Student: The target is iodothyronine deiodinase from Rhodobacterales.

Target sequence: MSRIAFEMRDQMDDMSEADFKDAMGLSKSAFRDYLRTAADQEHRCLAQVGETAPDFAAHTLKAEGGISSGLLALSDLRGAPVSLIFGCYTCPVFRRQSDRMKQLIEHYGGRVQFVFVYVLEAHPTDGWNTESNRAAGILYSQPINLEDRAKVANDWRRAYEFKNPVVLDWPDNRINADYAGEPERLYVLDSDGIVTFKSEQGPYYDSHLEDWAAALERVARSN

Starting minibinder: MKRKLTDDEVDFYRSLGDMPYGIDVIDPEKTYEENLDALEEAAKEQYPGSNFTKVIEHLRKKAAR

Every structure and binding outcome here is a computer prediction, not a measurement.

Binder K62 touches target Q11 and forms a salt bridge with target D14. Would you expect K to T at position 62 to loosen the hold?

Tutor: Yes, the predicted hold loosens, and no reliable pose emerges. Threonine is short and uncharged, so it probably forfeits the bridge. The starting design remains the reference until a variant beats it.

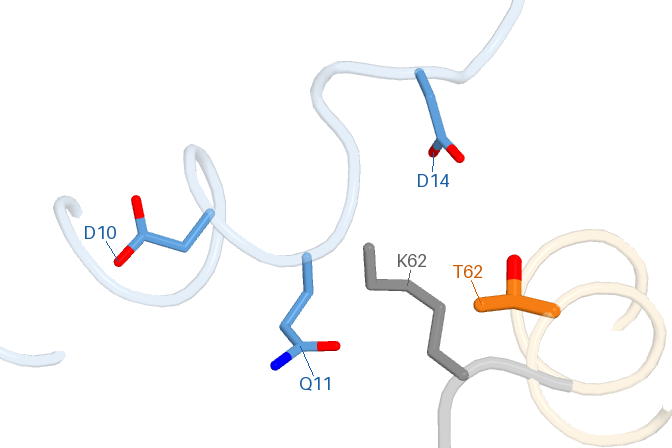
K to T at position 62, old side chain gray and new orange, with target D10, Q11 and D14 in blue. Each close-up shows one of several predicted models, with close polar atoms joined by dashes; the text goes by what most predictions agree on, which may be fewer bonds.

Student: Binder S15 contacts target I4 and Y205, and binder M19 contacts target M8, H123, W128 and S132. Would S to F at position 15 with M to Q at position 19 strengthen the grip?

Tutor: Yes, predicted binding strengthens, and this becomes the reference. The phenylalanine nestles among target M1, F31, Y34 and W128, while the glutamine hydrogen-bonds to target H123. Filling a hydrophobic pocket and adding a polar bond may both help, but their contributions can't be separated here.

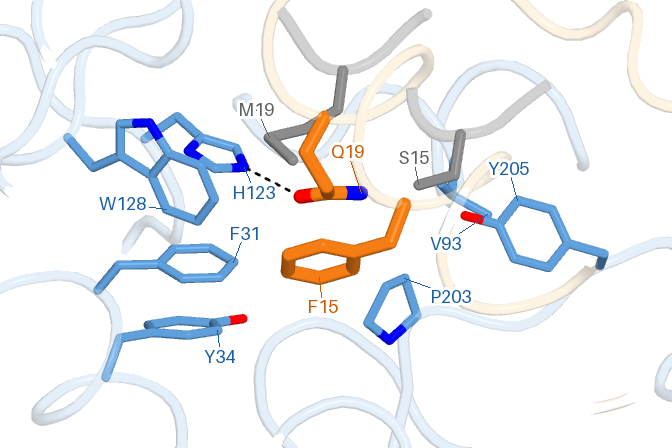
S to F at position 15 and M to Q at position 19, with target F31, Y34, H123 and W128.

Student: Binder D24 salt-bridges target R96, and binder Y47 touches target E131. Would a variant with D to N at position 24 and Y to H at position 47 beat the reference?

Tutor: Probably not; it is predicted to fall short. Neither new residue keeps a stable contact, and the binder shifts. Losing the charge pair is a plausible cause, though either change could be responsible.

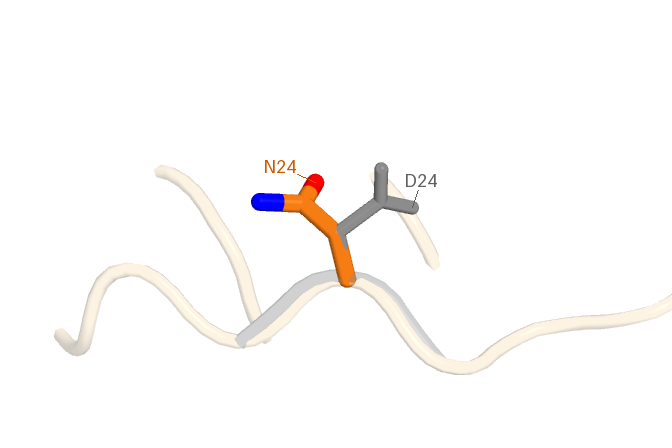
D to N at position 24, with the old binder overlaid on the new pose.

Student: Binder H58 hydrogen-bonds to target D14 and the backbone of target Q11. What does H to F at position 58 do to engagement?

Tutor: Weaker engagement is predicted. The ring still meets target D14 and M15 but cannot make those hydrogen bonds, suggesting that histidine's nitrogens matter.

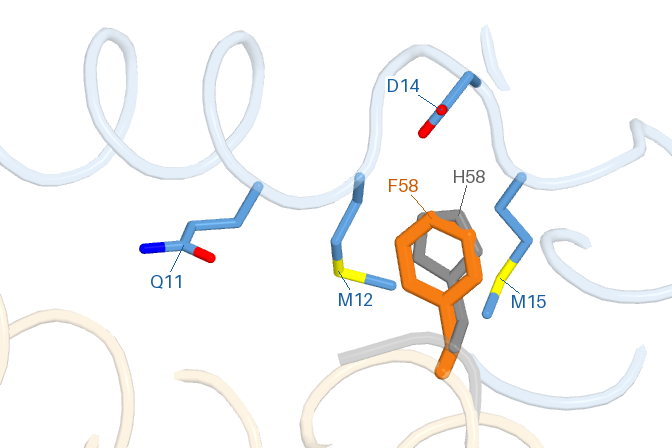
H to F at position 58, with target Q11, M12, D14 and M15.

Student: Binder loop residue P20 touches target M24 and shares a backbone hydrogen bond with target S132. True or false: P to N at position 20 changes binding very little.

Tutor: True, as modelled. Asparagine adds hydrogen bonds to the backbones of target D22 and E131, but contacts come and go elsewhere, perhaps cancelling any gain. The reference keeps proline.

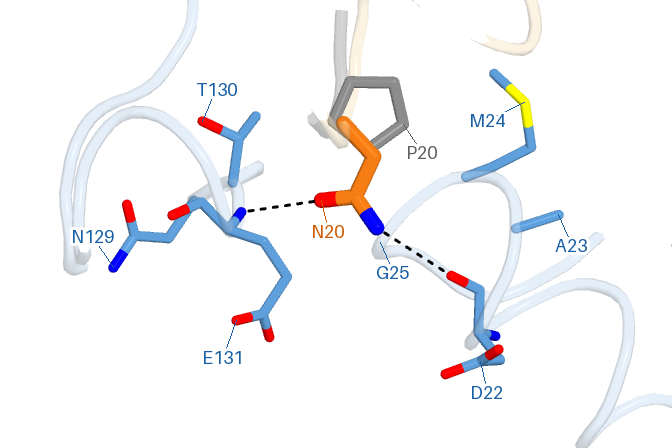
P to N at position 20, with target D22, M24 and E131.

Student: Binder Y21 lies against target E131 and hydrogen-bonds to the backbone of target A23. Would you expect Y to L at position 21 to loosen the hold?

Tutor: Yes, it is expected to loosen. Leucine still touches target E131 but loses the hydrogen bond, which probably helps anchor this loop.

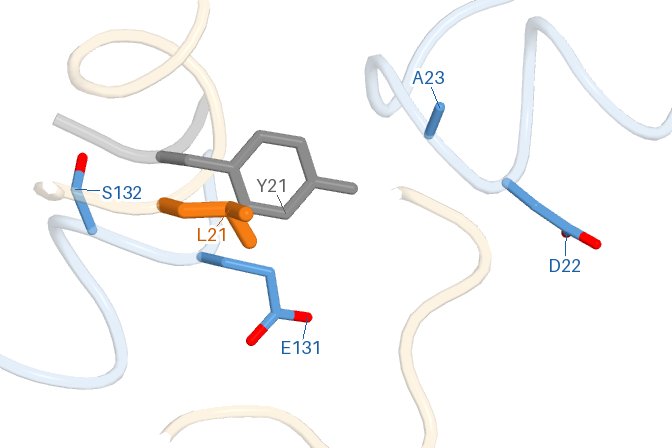
Y to L at position 21, with target A23 and E131.

Student: Binder R14, in the first helix, rests against target Y205. Would R to E at position 14 strengthen the grip?

Tutor: No, the computed grip weakens. Glutamate keeps that contact, but binder D18 loses its own with target Y205. Negative charge may be unwelcome near target D206.

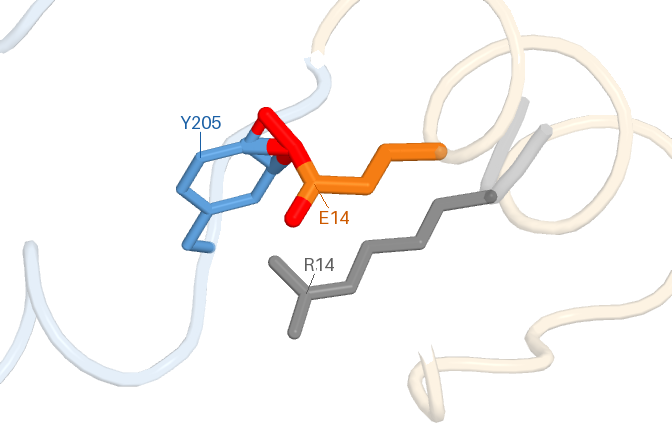
R to E at position 14, with target Y205.

Student: Back to binder Y21, which contacts target A23 and E131. If built, would Y to V at position 21 beat the reference?

Tutor: Probably not; predicted binding falls, with no dependable pose. Valine presumably lacks both the reach and the hydroxyl of tyrosine.

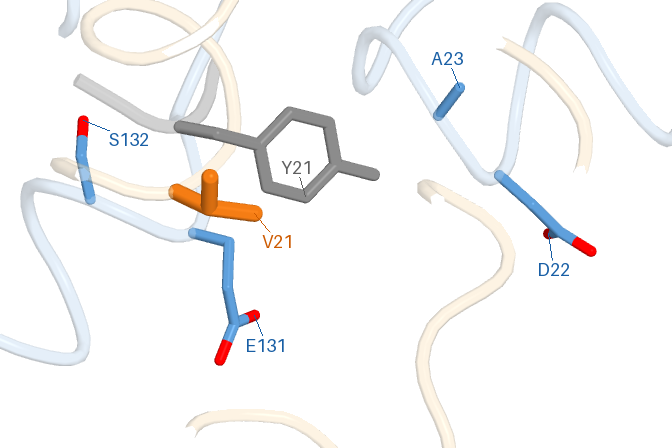
Y to V at position 21, with target A23 and E131.

Student: Binder F15 sits among target M1, F31, Y34 and W128. Predict the consequence of F to M at position 15.

Tutor: Expect weaker engagement, with the binder's placement uncertain. Methionine is hydrophobic too, so this aromatic pocket seems to prefer a broad, rigid ring to a flexible chain.

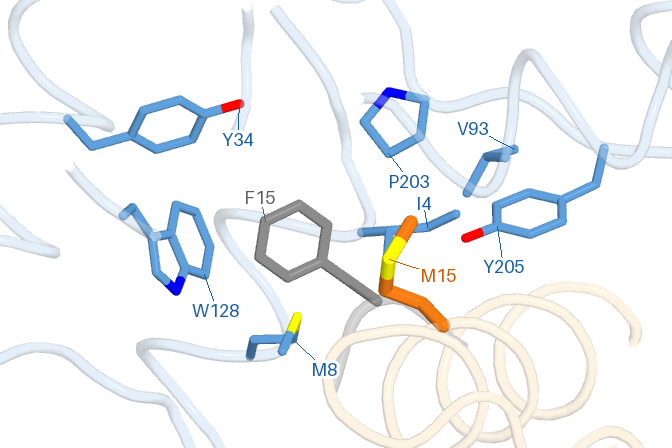
F to M at position 15, with target I4, M8, Y34 and W128.

Student: Binder N51, in the third helix, touches target D22 and A23. True or false: N to Q at position 51 makes little difference.

Tutor: False; predicted binding improves, and the reference takes this change. Glutamine still touches target D22 and gains a backbone-mediated hydrogen bond with target E131. Binder Y21 and S50 now bond to that glutamate too, so the longer side chain may help organize a polar network.

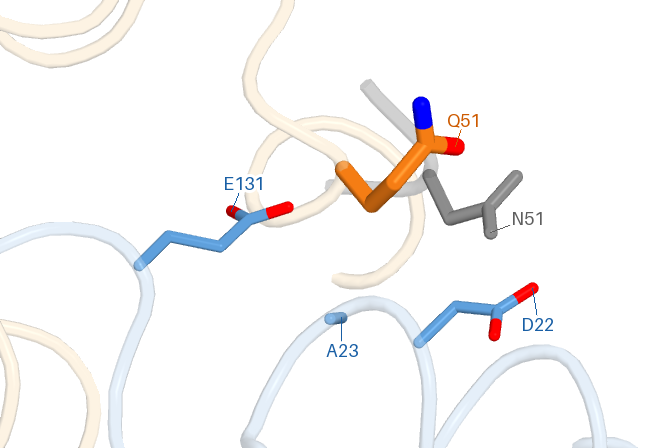
N to Q at position 51, with target D22, A23 and E131.

Student: Binder L59 leans on target M12. Would you expect L to S at position 59 to loosen the hold?

Tutor: Yes, the modelled hold loosens greatly, and no convincing pose remains. Small, polar serine probably leaves a hydrophobic gap and may also destabilize its helix.

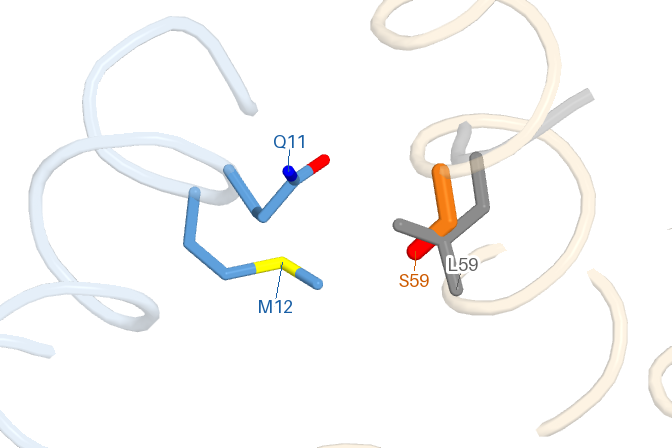
L to S at position 59, overlaid on the earlier pose, with target Q11 and M12.

Student: Binder Y21 now hydrogen-bonds to target E131 and the backbone of target A23. Would Y to K at position 21 strengthen the grip?

Tutor: No, the predicted grip weakens. Lysine touches both but bonds to the backbone of target D22 instead, and the binder moves. Even beside acidic residues, positive charge apparently cannot replace tyrosine's shape and bonding.

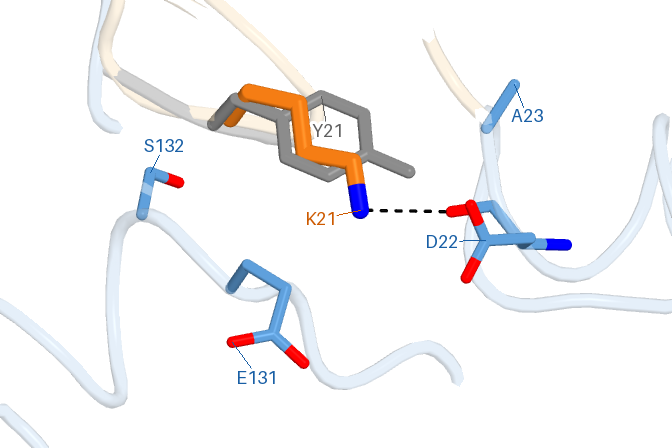
Y to K at position 21, overlaid on the new pose, with target D22, A23 and E131.

Student: Binder S50 hydrogen-bonds to target E131. Would a variant with S to K at position 50 beat the reference?

Tutor: Probably not; it is predicted to fall far short. Lysine gains a salt bridge with target E131, but binder Q19 loses a bond to target Y34, and binder P20 leaves target W128 and T130. The extra bulk may disturb neighboring contacts.

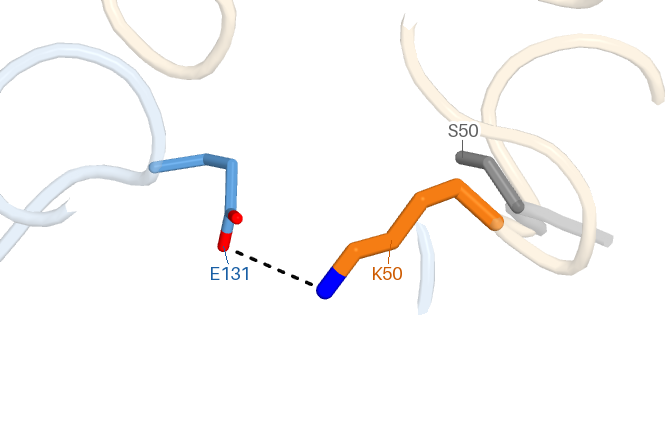
S to K at position 50, overlaid on the new pose, with target E131.

Student: Binder F12 lies along target I4, E7, M8, Q11 and M12, and binder V55 meets target M15 and M24. Predict the effect of F to Y at position 12 with V to F at position 55.

Tutor: Much weaker engagement is predicted, without a trustworthy pose. A buried hydroxyl or an oversized ring could spoil a snug fit, but neither can be singled out.

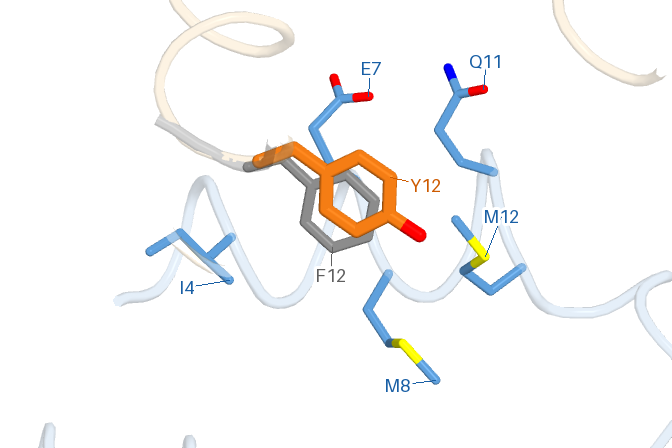
F to Y at position 12, overlaid on the earlier pose, with target I4, M8 and M12.

Student: Binder R14 still touches target Y205. True or false: R to W at position 14 changes binding very little.

Tutor: True in the prediction, so arginine stays. Tryptophan spreads over target P203, Y204 and Y205, while hydrogen bonds disappear elsewhere. This position seems to tolerate bulk better than negative charge.

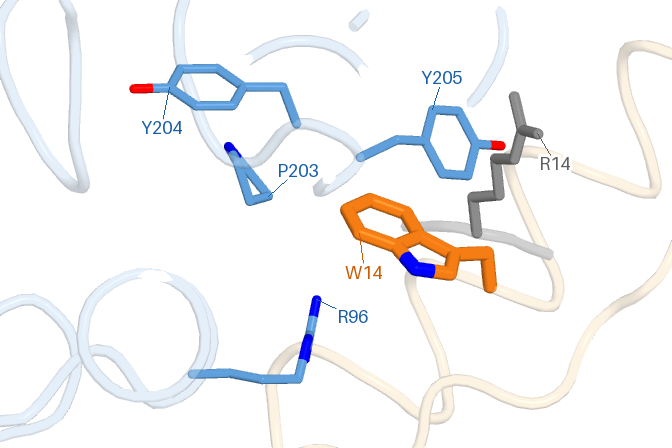
R to W at position 14, with target P203, Y204 and Y205.

Student: Binder D18 sits against target V93 and P203. Would you expect D to S at position 18 to loosen the hold?

Tutor: No, the predicted hold tightens greatly, making this the reference. Serine only grazes target P92, V93 and P203. The gain probably comes from removing a charge from nonpolar surroundings, where it sheds water without adequate compensation.

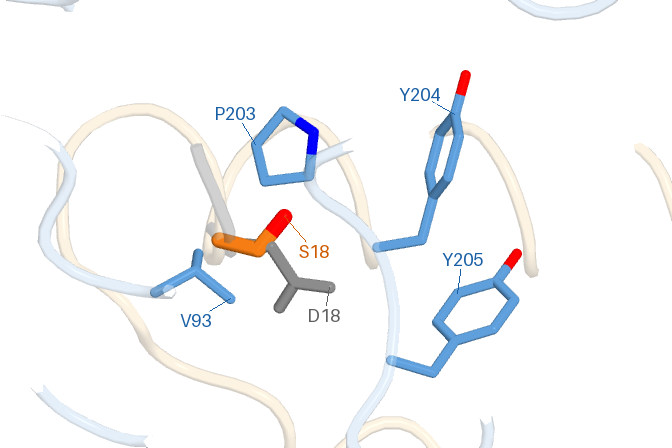
D to S at position 18, with target V93 and P203.

Student: In this reference, binder P20 contacts target M24, T130 and S132. Would P to N at position 20 strengthen the grip here?

Tutor: No, the computed grip weakens sharply. Asparagine retains target M24 and S132 but loses T130, which hardly explains so large a drop. The same change is neutral in the earlier reference, so the value of proline's rigidity may depend on the surrounding sequence.

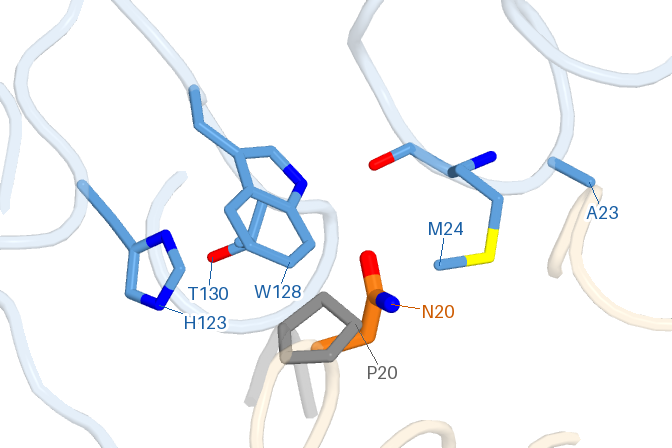
P to N at position 20, with target M24, W128 and T130.

Student: Binder D24 salt-bridges target R96, touches target Y205 and bonds to the backbone of target D206, whose like charge is close. Would D to H at position 24 beat the reference?

Tutor: Probably not; predicted binding is far weaker. Histidine hydrogen-bonds to target R96 and D206, but the salt bridge is gone. As with the asparagine variant, this suggests the charge pair outweighs any nearby repulsion.

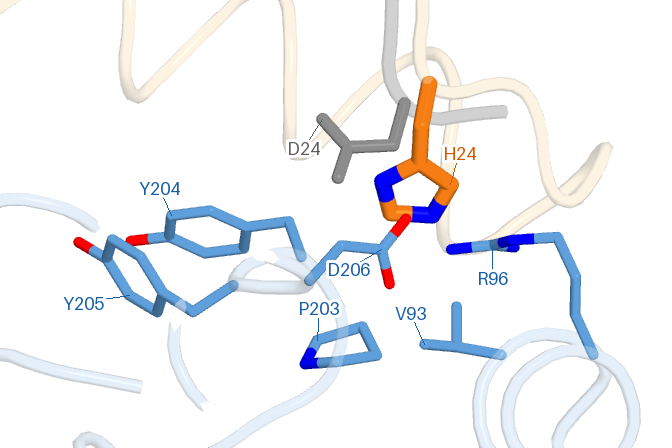
D to H at position 24, with target V93, R96 and D206.

Student: Which design comes out best?

Tutor: The one combining S to F at position 15, D to S at position 18, M to Q at position 19 and N to Q at position 51. It has a confidently modelled interface and is predicted to bind far better than the start.

Its sequence: MKRKLTDDEVDFYRFLGSQPYGIDVIDPEKTYEENLDALEEAAKEQYPGSQFTKVIEHLRKKAAR

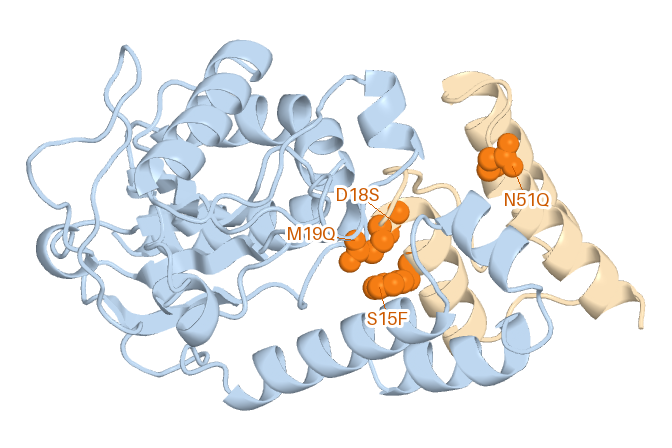
The final complex, target pale blue and binder pale orange, with changed side chains as orange spheres.

Student: What does this target want from a binder?

Tutor: The predictions favor a fitted hydrophobic center, with binder F15 against target F31 and Y34, and binder L59 against target M12. Binder F12 and V55 also cover target methionines, and enlarging both together fares badly.

Around that center, they favor specific polar partners: binder D24 with target R96, binder H58 and K62 with target D14, and binder Y21, S50 and Q51 with target E131. Binder Q19 bonds to target Y34 and H123, though its separate value is unknown.

They also favor a small, neutral residue at binder position 18 and, in the best design, proline at 20. They argue against acids at binder positions 14 and 18, against replacing the tyrosine at 21, and against lysine at 50, where a new salt bridge appears to cost more than it earns.